The site on this ribonuclease domain-containing protein from Rathayibacter is built mostly from loops, where arginines and a lysine lie among acidic side chains, tyrosines and histidines. A binder has to satisfy a mixed set of charges while also fitting against aromatic rings.

Target sequence: MPERPTTLLERLDTTGEKFPNIRGGQTYDNRPEEGYMFLPTARSDGSPISYKEYDLYPKVPGQKRGLERLVTGDDGSAYYTSDHYHNFIQIRGEQ

Starting binder, an 88-residue minibinder: MDSHEIKKLEKQLDSLDNQFDIIDALESYVEQALKSASSSDWNKAALKMLQKILKIIERDLEKEYRRLFRKLFKKKAKSEMKKKNKKQ

Backbone model:
């Protein structure tokens, strides 16, 4: 796993802000869909988790949009994908 | 046949990539114009409406991109499985 997702997560933790001029901060719709890895829907106490998604790189005009994303839960969890939500590496669990 | 369908999906995703470029440029322009606008400028209301419209378009592009990419991912996975079986 590259360092850039962890760098973004630390920035979000300390400042509440994503990388400037890069898409992100919108709700990620975590639903059971074939081909996508399903993330936890509830905290250990049973309350629901909401997720946000962030691109890691700016879109470069004339180039394909990158597939890498950071996905953060409001339970403090964080995940990295390099294949557009099909597989995730957990960065950290519920906090 | 699978190769033809994969190439078709890749062309559709390339088209969406170009549309993201256009939306990004428009969003950047509108954001800069809003920073320059006075609070009583009627152009400011029009710029805010355009910004909302661009967000709706962006959301729809994102949904379509996810849909097409999922199809491409599945077809590439099936194609790789067929190649693996032929190596035996």
């Amino acid at each position: 796993m590259p360092e850039r997702p962890t760098t973004l997560l630390e920035r979000l933790d300390t400042t509440g802000e994503k990388f400037p001029n890069i898409r992100g901060g919108q709700t990620y719709d975590n639903r059971p869909e074939e081909g996508y890895m399903f993330l936890p829907t509830a905290r250990s106490d049973g309350s629901p988790i909401s997720y946000k998604e962030y691109d890691l790189y700016p879109k470069v005009p004339g180039q394909k949009r990158g597939l890498e994303r950071l996905v953060t839960g409001d339970d403090g969890s964080a995940y990295y994908t390099s294949d557009h939500y099909h597989n995730f590496i957990q960065i950290r669990g519920e906090q | 046949m699978d190769s033809h369908e994969i190439k078709k999906l890749e062309k559709q995703l390339d088209s969406l990539d170009n549309q993201f470029d256009i939306i990004d440029a428009l969003e950047s322009y509108v954001e800069q114009a809003l920073k320059s606008a006075s609070s009583s400028d009627w152009n400011k209301a029009a710029l805010k409406m355009l910004q909302k419209i661009l967000k709706i378009i962006e959301r729809d592009l994102e949904k379509e991109y996810r849909r097409l990419f999922r199809k491409l991912f599945k077809k590439k996975a099936k194609s790789e499985m067929k190649k693996k079986n032929k190596k035996q």

All structures and binding effects here were computed, and none is an experimental finding. The mutations are all in the binder, whose first helix supplied the interface positions from 17 to 24 and whose second supplied those from 58 onward.

## Step 1

Glu58→Tyr + Glu62→Trp replaced acids that formed salt bridges with target Arg23 and Arg65, respectively. The variant ranked lower than the starting design and had no reliable docking arrangement. Aromatic rings can stack against arginine, but here they probably could not make up for the lost charge pairing.

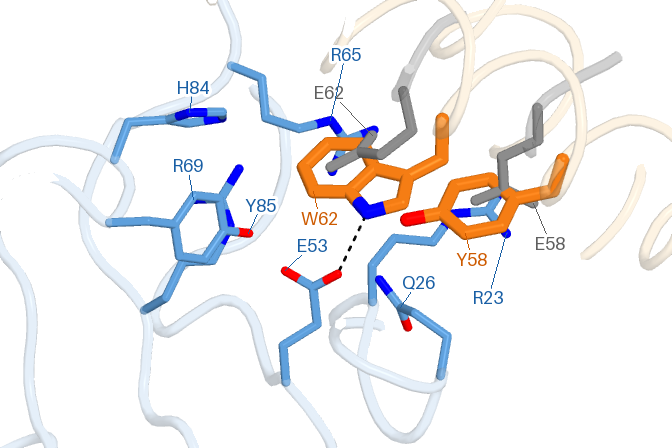
Glu62→Trp and Glu58→Tyr near target Arg23, Glu53 and Arg65, with old side chains gray, new ones orange and target residues blue. Dashes in these pictures mark polar contacts in a single prediction; the text goes by what most predictions agree on, which may be fewer bonds.

## Step 2

Asp17→Glu + Glu27→Gln + Glu62→Lys + Arg70→Lys changed both helices. Asp17 had hydrogen-bonded to the backbone of target Arg65, Glu27 had grazed target Arg23, Glu62 had sat near target Glu53, and Arg70 had rested against target Tyr36. Predicted affinity decreased, and the placement became uncertain. Lys62 might have suited Glu53, but would also have faced the positive charge of Arg65.

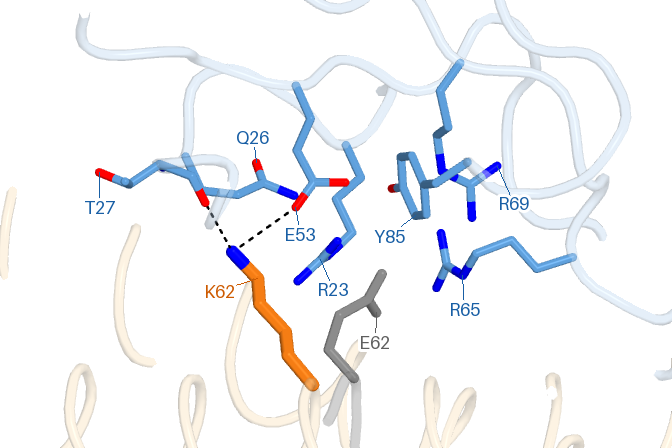
Glu62→Lys with target Gln26, Glu53 and Arg65.

## Step 3

Phe20→Trp + Glu62→Lys + Arg66→Met + Arg70→Glu combined two charge reversals with changes to well-packed residues. Phe20 had lain against target Arg23 and Arg65, and Arg66 against target Tyr28, Tyr36, His84 and Tyr85. By the model, this variant was less likely to bind. Without a dependable structure, no single mutation could be blamed.

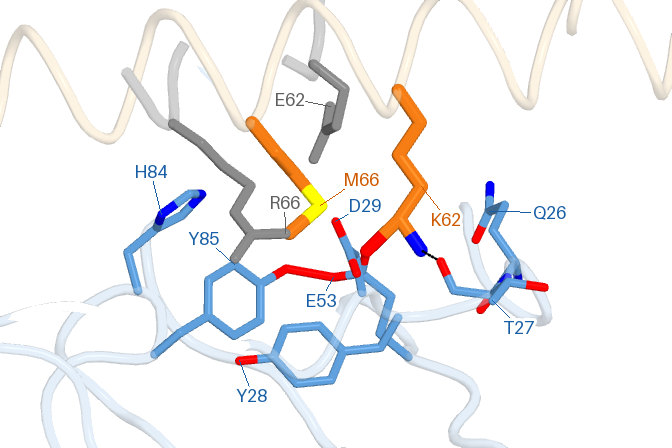
Arg66→Met and Glu62→Lys with target Tyr28, Glu53, His84 and Tyr85.

## Step 4

Asp17→Ala + Asp24→Gly + Arg66→Lys + Lys74→Arg removed two first-helix acids and swapped two bases. Asp24 had paired with target Arg23, and Lys74 with target Glu34. The set was predicted to weaken binding and gave no settled complex. Losing acids opposite a basic patch was a plausible cause, and glycine also tends to loosen helices.

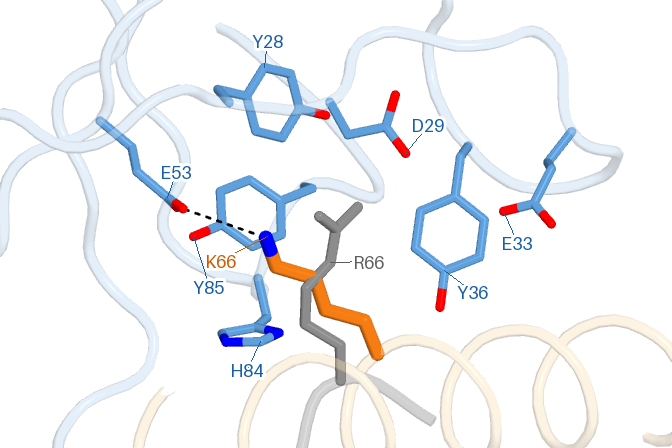
Arg66→Lys with target Tyr28, Tyr36, His84 and Tyr85.

## Step 5

Arg66→Asn + Ala77→Arg shortened the side chain among the target's aromatic rings and lengthened one that had no steady contact. Predicted affinity increased greatly, and this became the best design so far.

Asn66 hydrogen-bonded to target His84. Arg77 formed a salt bridge with target Glu34, while binder Lys74 switched from that acid to target Glu33. A compact amide may have fitted beside the histidine better than arginine did, though the new charge pairs could also explain the gain.

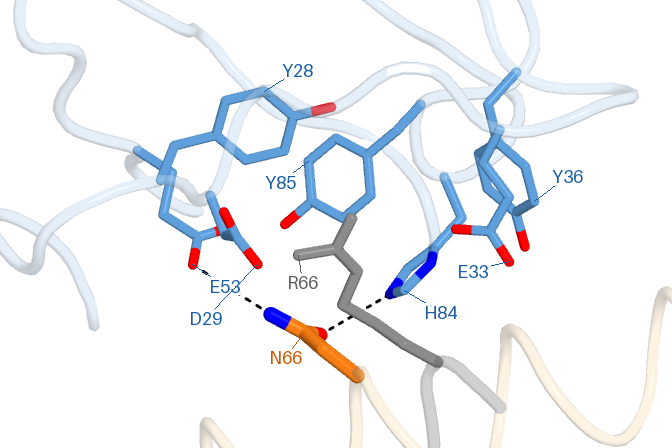
Arg66→Asn with target Tyr28, Glu53, His84 and Tyr85.

## Step 6

Glu58→Met + Glu62→Asp + Arg70→Lys + Lys74→Val altered residues that all made salt bridges: Glu58 with target Arg23, Glu62 with target Arg65, and both bases with target Glu33. The variant ranked far below the best design so far and could not be placed with confidence. Met58 and Val74 had no charge to offer, and the shorter Asp62 may have struggled to reach its partner.

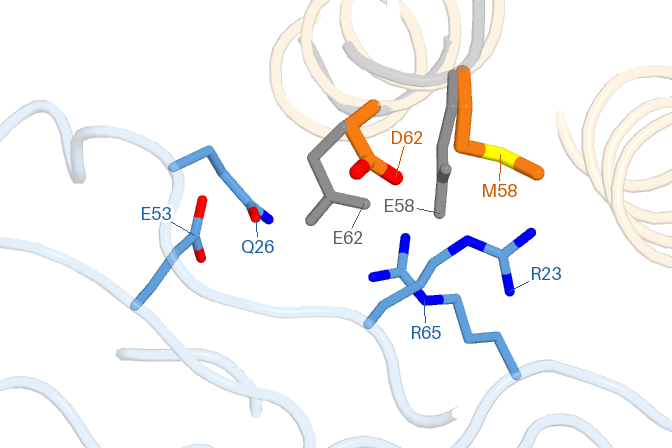
Glu62→Asp and Glu58→Met, with the variant laid onto the earlier design's pose, near target Arg23, Gln26 and Arg65.

## Step 7

Tyr65→Leu + Lys74→Ile introduced aliphatic side chains. Binder Tyr65 had leaned on target Arg65 and His84, and Lys74 had paired with target Glu33. Binding was predicted to weaken sharply, with no clear binding mode. Leucine probably lacked the flat face that tyrosine offered the arginine, and isoleucine could not pair with an acid.

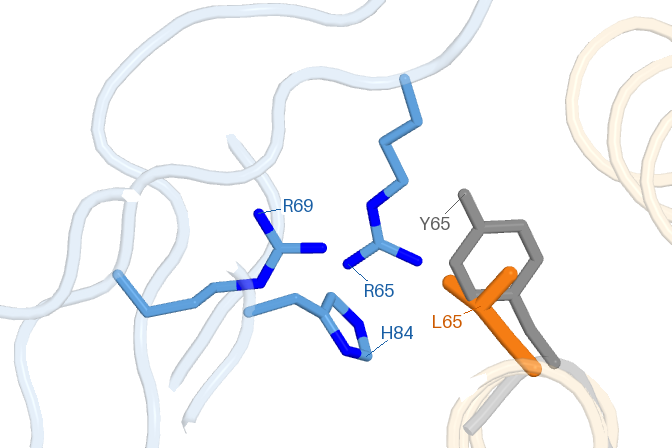
Tyr65→Leu with target Arg65, Arg69 and His84.

## Step 8

Asp17→Ser + Phe20→Trp changed the first helix where it met the target's Arg23, Lys59, Lys64 and Arg65. The model judged the variant much less likely to bind and found no trustworthy placement. Serine gave up a useful-looking charge, and tryptophan may have been too bulky beside the arginines.

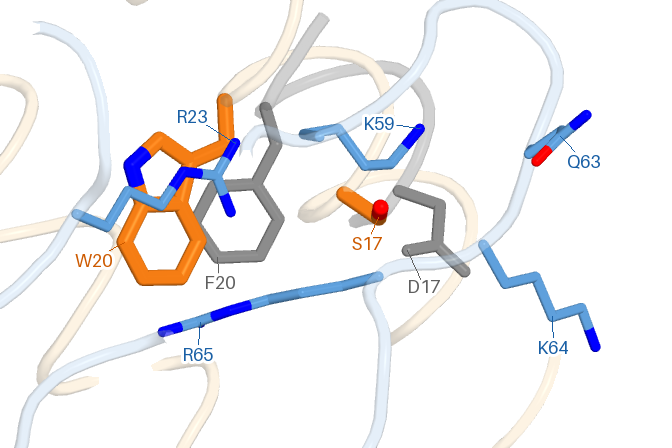
Asp17→Ser and Phe20→Trp with target Arg23, Lys59, Lys64 and Arg65.

## Step 9

Asp24→Thr + Phe69→Tyr replaced an acid paired with target Arg23 and a ring nestled against target Leu67 and His84. Predicted affinity dropped steeply, leaving the complex ill-defined. The added hydroxyl may have crowded that patch, or the β-branched threonine may have suited the helix poorly.

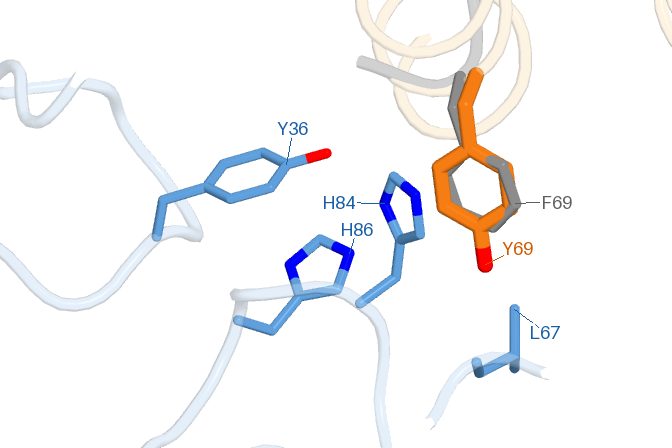
Phe69→Tyr with target Tyr36, Leu67, His84 and His86.

## Step 10

Lys8→Ser + Phe69→Leu changed a first-helix residue with no lasting target contact and the ring against target Leu67 and His84. The variant ranked higher and became the best design so far.

Ser8 stayed clear of the target, and Leu69 touched His84. Binder Arg77 gained a hydrogen bond to target His86, although it and Lys74 lost their salt bridges. The smaller leucine perhaps let the helix settle differently, but the contacts did not clearly explain the gain.

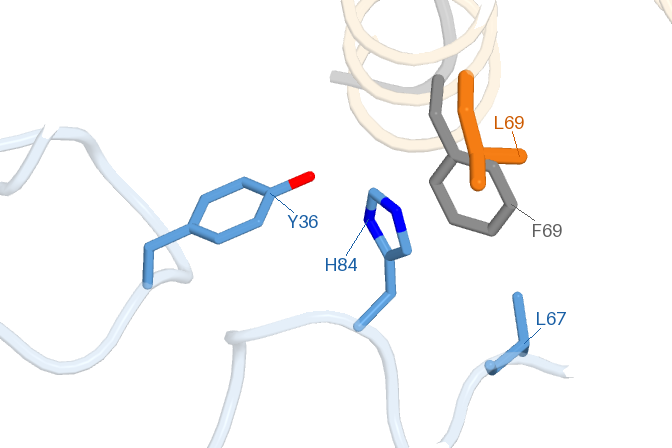
Phe69→Leu with target Tyr36, Leu67 and His84.

## Step 11

Asp24→Gly + Glu58→Asp + Tyr65→Glu + Arg77→Trp replaced acids paired with target Arg23, the ring against target Arg65, and an arginine hydrogen-bonded to target Glu34 and His86. The model made binding far less likely.

Asp58 kept its salt bridge, and Glu65 formed new ones with target Arg65 and Arg69, while Gly24 and Trp77 only brushed the target. The added charge pairs apparently could not offset the lost ring, lost polar contacts or more flexible helix.

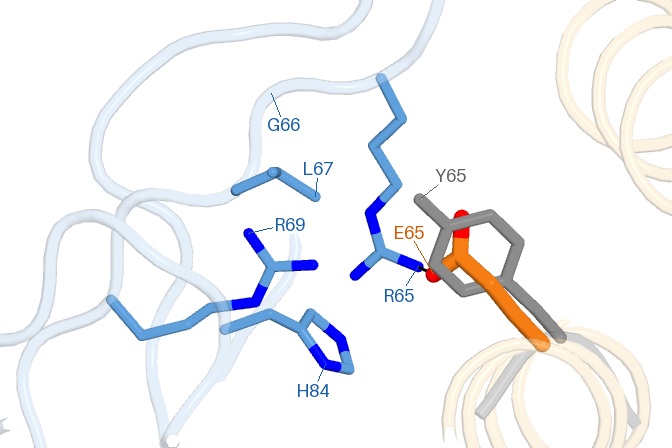
Tyr65→Glu with target Arg65, Arg69 and His84.

## Step 12

Ser15→Val + Phe20→Ile + Asp24→Asn + Ser28→Asn reworked the first helix. Neither serine had a steady contact, Phe20 had touched target Arg23 and Arg65, and Asp24 had paired with Arg23. The combination was predicted to strengthen binding and was carried forward.

Ile20 lay against Arg23, Asn24 and Asn28 made only glancing contact, and Val15 made no steady one. Binder Asp17 now formed salt bridges with target Arg23 and Lys59, plus a backbone hydrogen bond to Arg23. A smaller residue at 20 and a neutral one at 24 may have let that arginine engage Asp17.

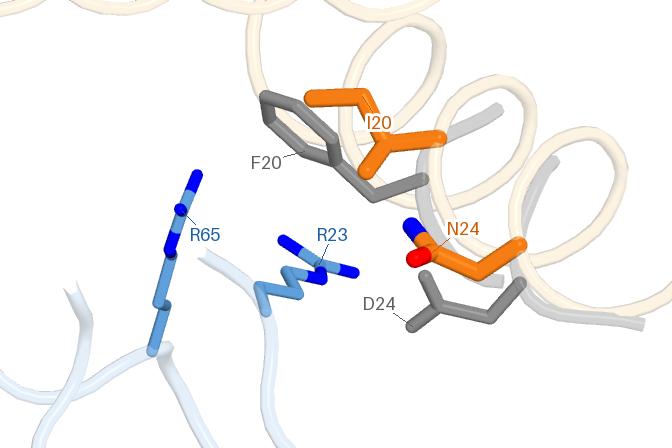
Phe20→Ile and Asp24→Asn with target Arg23 and Arg65, the old binder laid onto the new pose.

## Step 13

Asp17→Leu + Glu62→Gln neutralized the partner of target Arg23 and Lys59 and the partner of target Arg65. The variant ranked much lower, with no convincing docked structure. Glutamine nearly preserved the shape of Glu62, so lost charge was a likely factor, though the two mutations could not be separated.

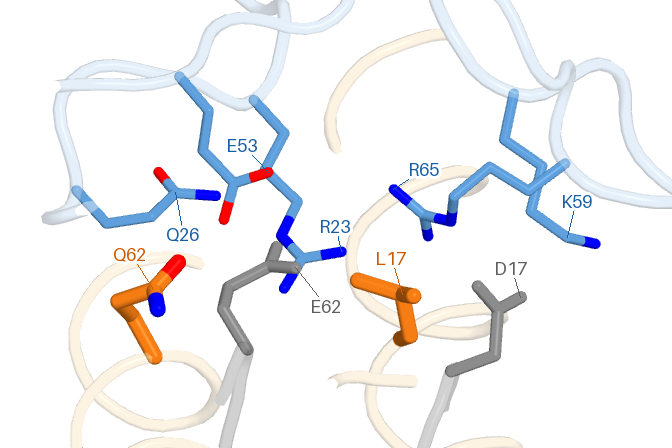
Asp17→Leu and Glu62→Gln with target Arg23, Glu53, Lys59 and Arg65.

## Step 14

Tyr65→Asp + Asn66→Lys replaced the ring against target Arg65 and the amide that by now hydrogen-bonded to target Glu53 and His84. Predicted affinity decreased greatly.

Asp65 paired with Arg65 and Lys66 with Glu53, but the hydrogen bond to His84 disappeared, as did one from binder Arg70 to target Tyr28. Ring packing and short hydrogen bonds seemed worth more here than salt bridges, which carry a cost in shedding water.

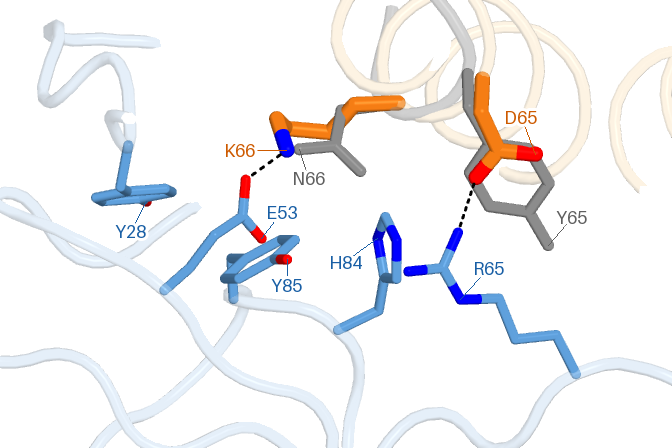
Asn66→Lys and Tyr65→Asp with target Glu53, Arg65, His84 and Tyr85.

## Step 15

Ile20→Glu + Arg59→Asp put acids where isoleucine had rested against target Arg23 and arginine had skimmed target Gln26. The pair was predicted to weaken binding markedly.

Glu20 formed salt bridges with target Arg23 and Arg65, Asp59 still hardly reached Gln26, and binder Glu62 ended up close to target Asp55. That repulsion, or the loss of a hydrophobic surface for Arg23, may have outweighed the new pairs.

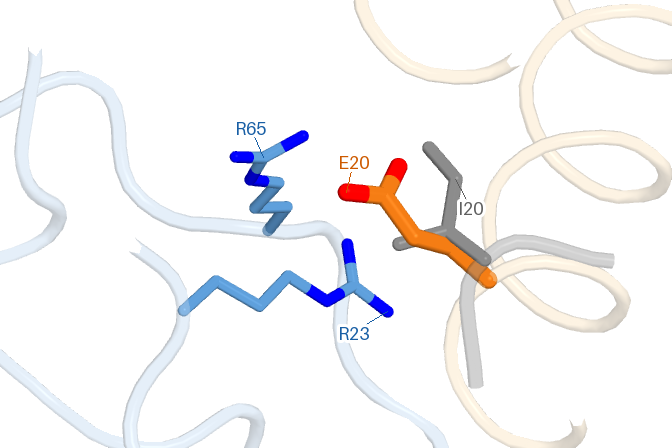
Ile20→Glu with target Arg23 and Arg65.

## Step 16

Asp21→Asn + Glu62→Ala removed acids paired with target Arg23 and Arg65, respectively. By the model, binding became far less likely, and the binder's position was unresolved. Any relief of repulsion from target Glu53 was probably small beside the lost salt bridges.

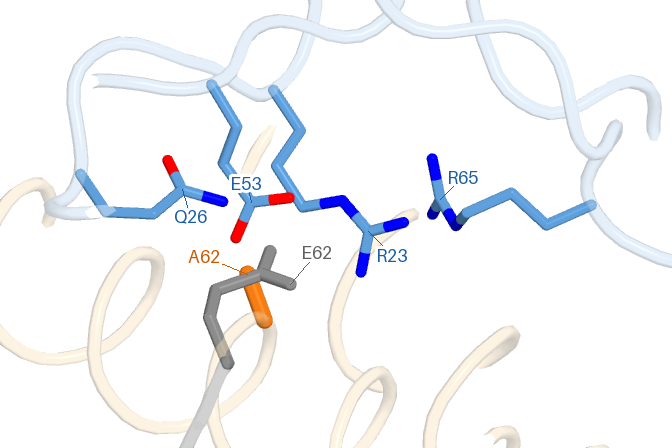
Glu62→Ala with target Gln26, Glu53 and Arg65.

## Step 17

Ile20→Tyr + Asn24→Asp restored a ring and the original acid at positions that had touched target Arg23, the latter only lightly. The variant ranked far lower.

Tyr20 lay against Arg23 and Asp24 regained its salt bridge, but binder Asp17 lost its backbone hydrogen bond to that arginine, and binder Arg70 its bond to target Tyr28. This fitted the idea that a ring at 20 with an acid at 24 held Arg23 in a less favorable arrangement.

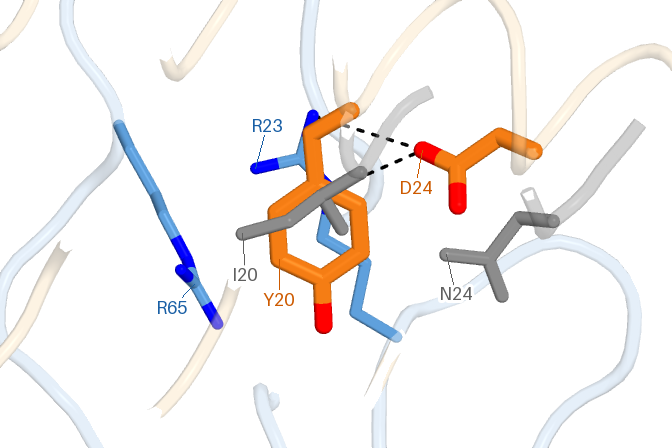
Ile20→Tyr and Asn24→Asp with target Arg23 and Arg65.

## Step 18

Asp17→Glu + Lys44→Asp + Tyr65→Asp + Asn66→Lys repeated the mutations of step 14, lengthened the acid paired with target Arg23 and Lys59, and reversed a second-helix charge with no steady contact. Predicted affinity fell heavily. Unlike step 14, this gave no credible complex, suggesting that Glu17 or Asp44 added further disruption.

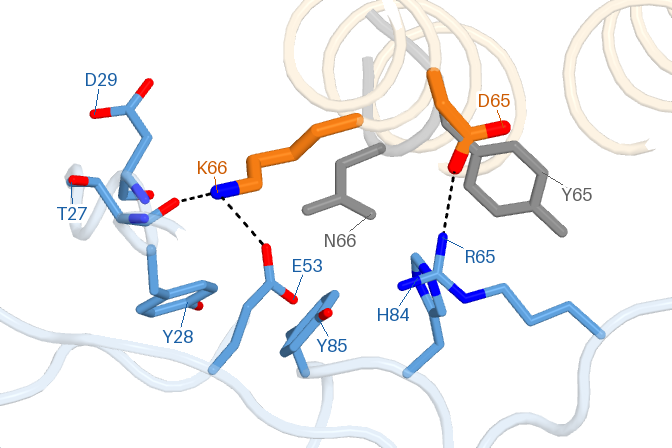
Asn66→Lys and Tyr65→Asp with target Tyr28, Glu53, Arg65 and His84.

## What this target wants

The best design overall came from step 12 and carried Lys8→Ser + Ser15→Val + Phe20→Ile + Asp24→Asn + Ser28→Asn + Arg66→Asn + Phe69→Leu + Ala77→Arg. It ranked far higher than the start, with a confidently predicted interface.

Final sequence: MDSHEIKSLEKQLDVLDNQIDIINALENYVEQALKSASSSDWNKAALKMLQKILKIIERDLEKEYNRLLRKLFKKKRKSEMKKKNKKQ

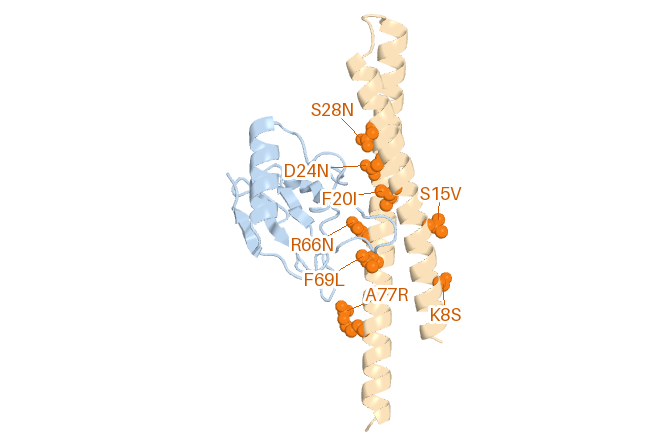
The final complex, with the target pale blue, the binder pale orange and side chains that differ from the start as orange spheres.

Every step combined mutations, so preferences at single positions remained inferences. On the first helix, the predictions favored Asp17 and Asp21 for target Arg23, with Asp17 also reaching target Lys59, alongside a medium-sized hydrophobic Ile20 and a neutral Asn24.

On the second helix, they favored Glu62 and the ring of Tyr65 against target Arg65, and a small amide, Asn66, bonded to target Glu53 and His84. Hydrophobic Leu69 and Phe73 covered target His84, with Phe73 extending to target Leu67 and His86. Arg70 tied in the target's Tyr28, Glu33 and Tyr36.

The predictions disfavored variants that replaced Asp17 or Glu62, even with another acid, or that put tryptophan or tyrosine at 20, or lysine at 66. Acids at 20 or 65 made new salt bridges, yet their designs ranked much lower. The model favored a few well-placed charges supported by close packing and hydrogen bonds.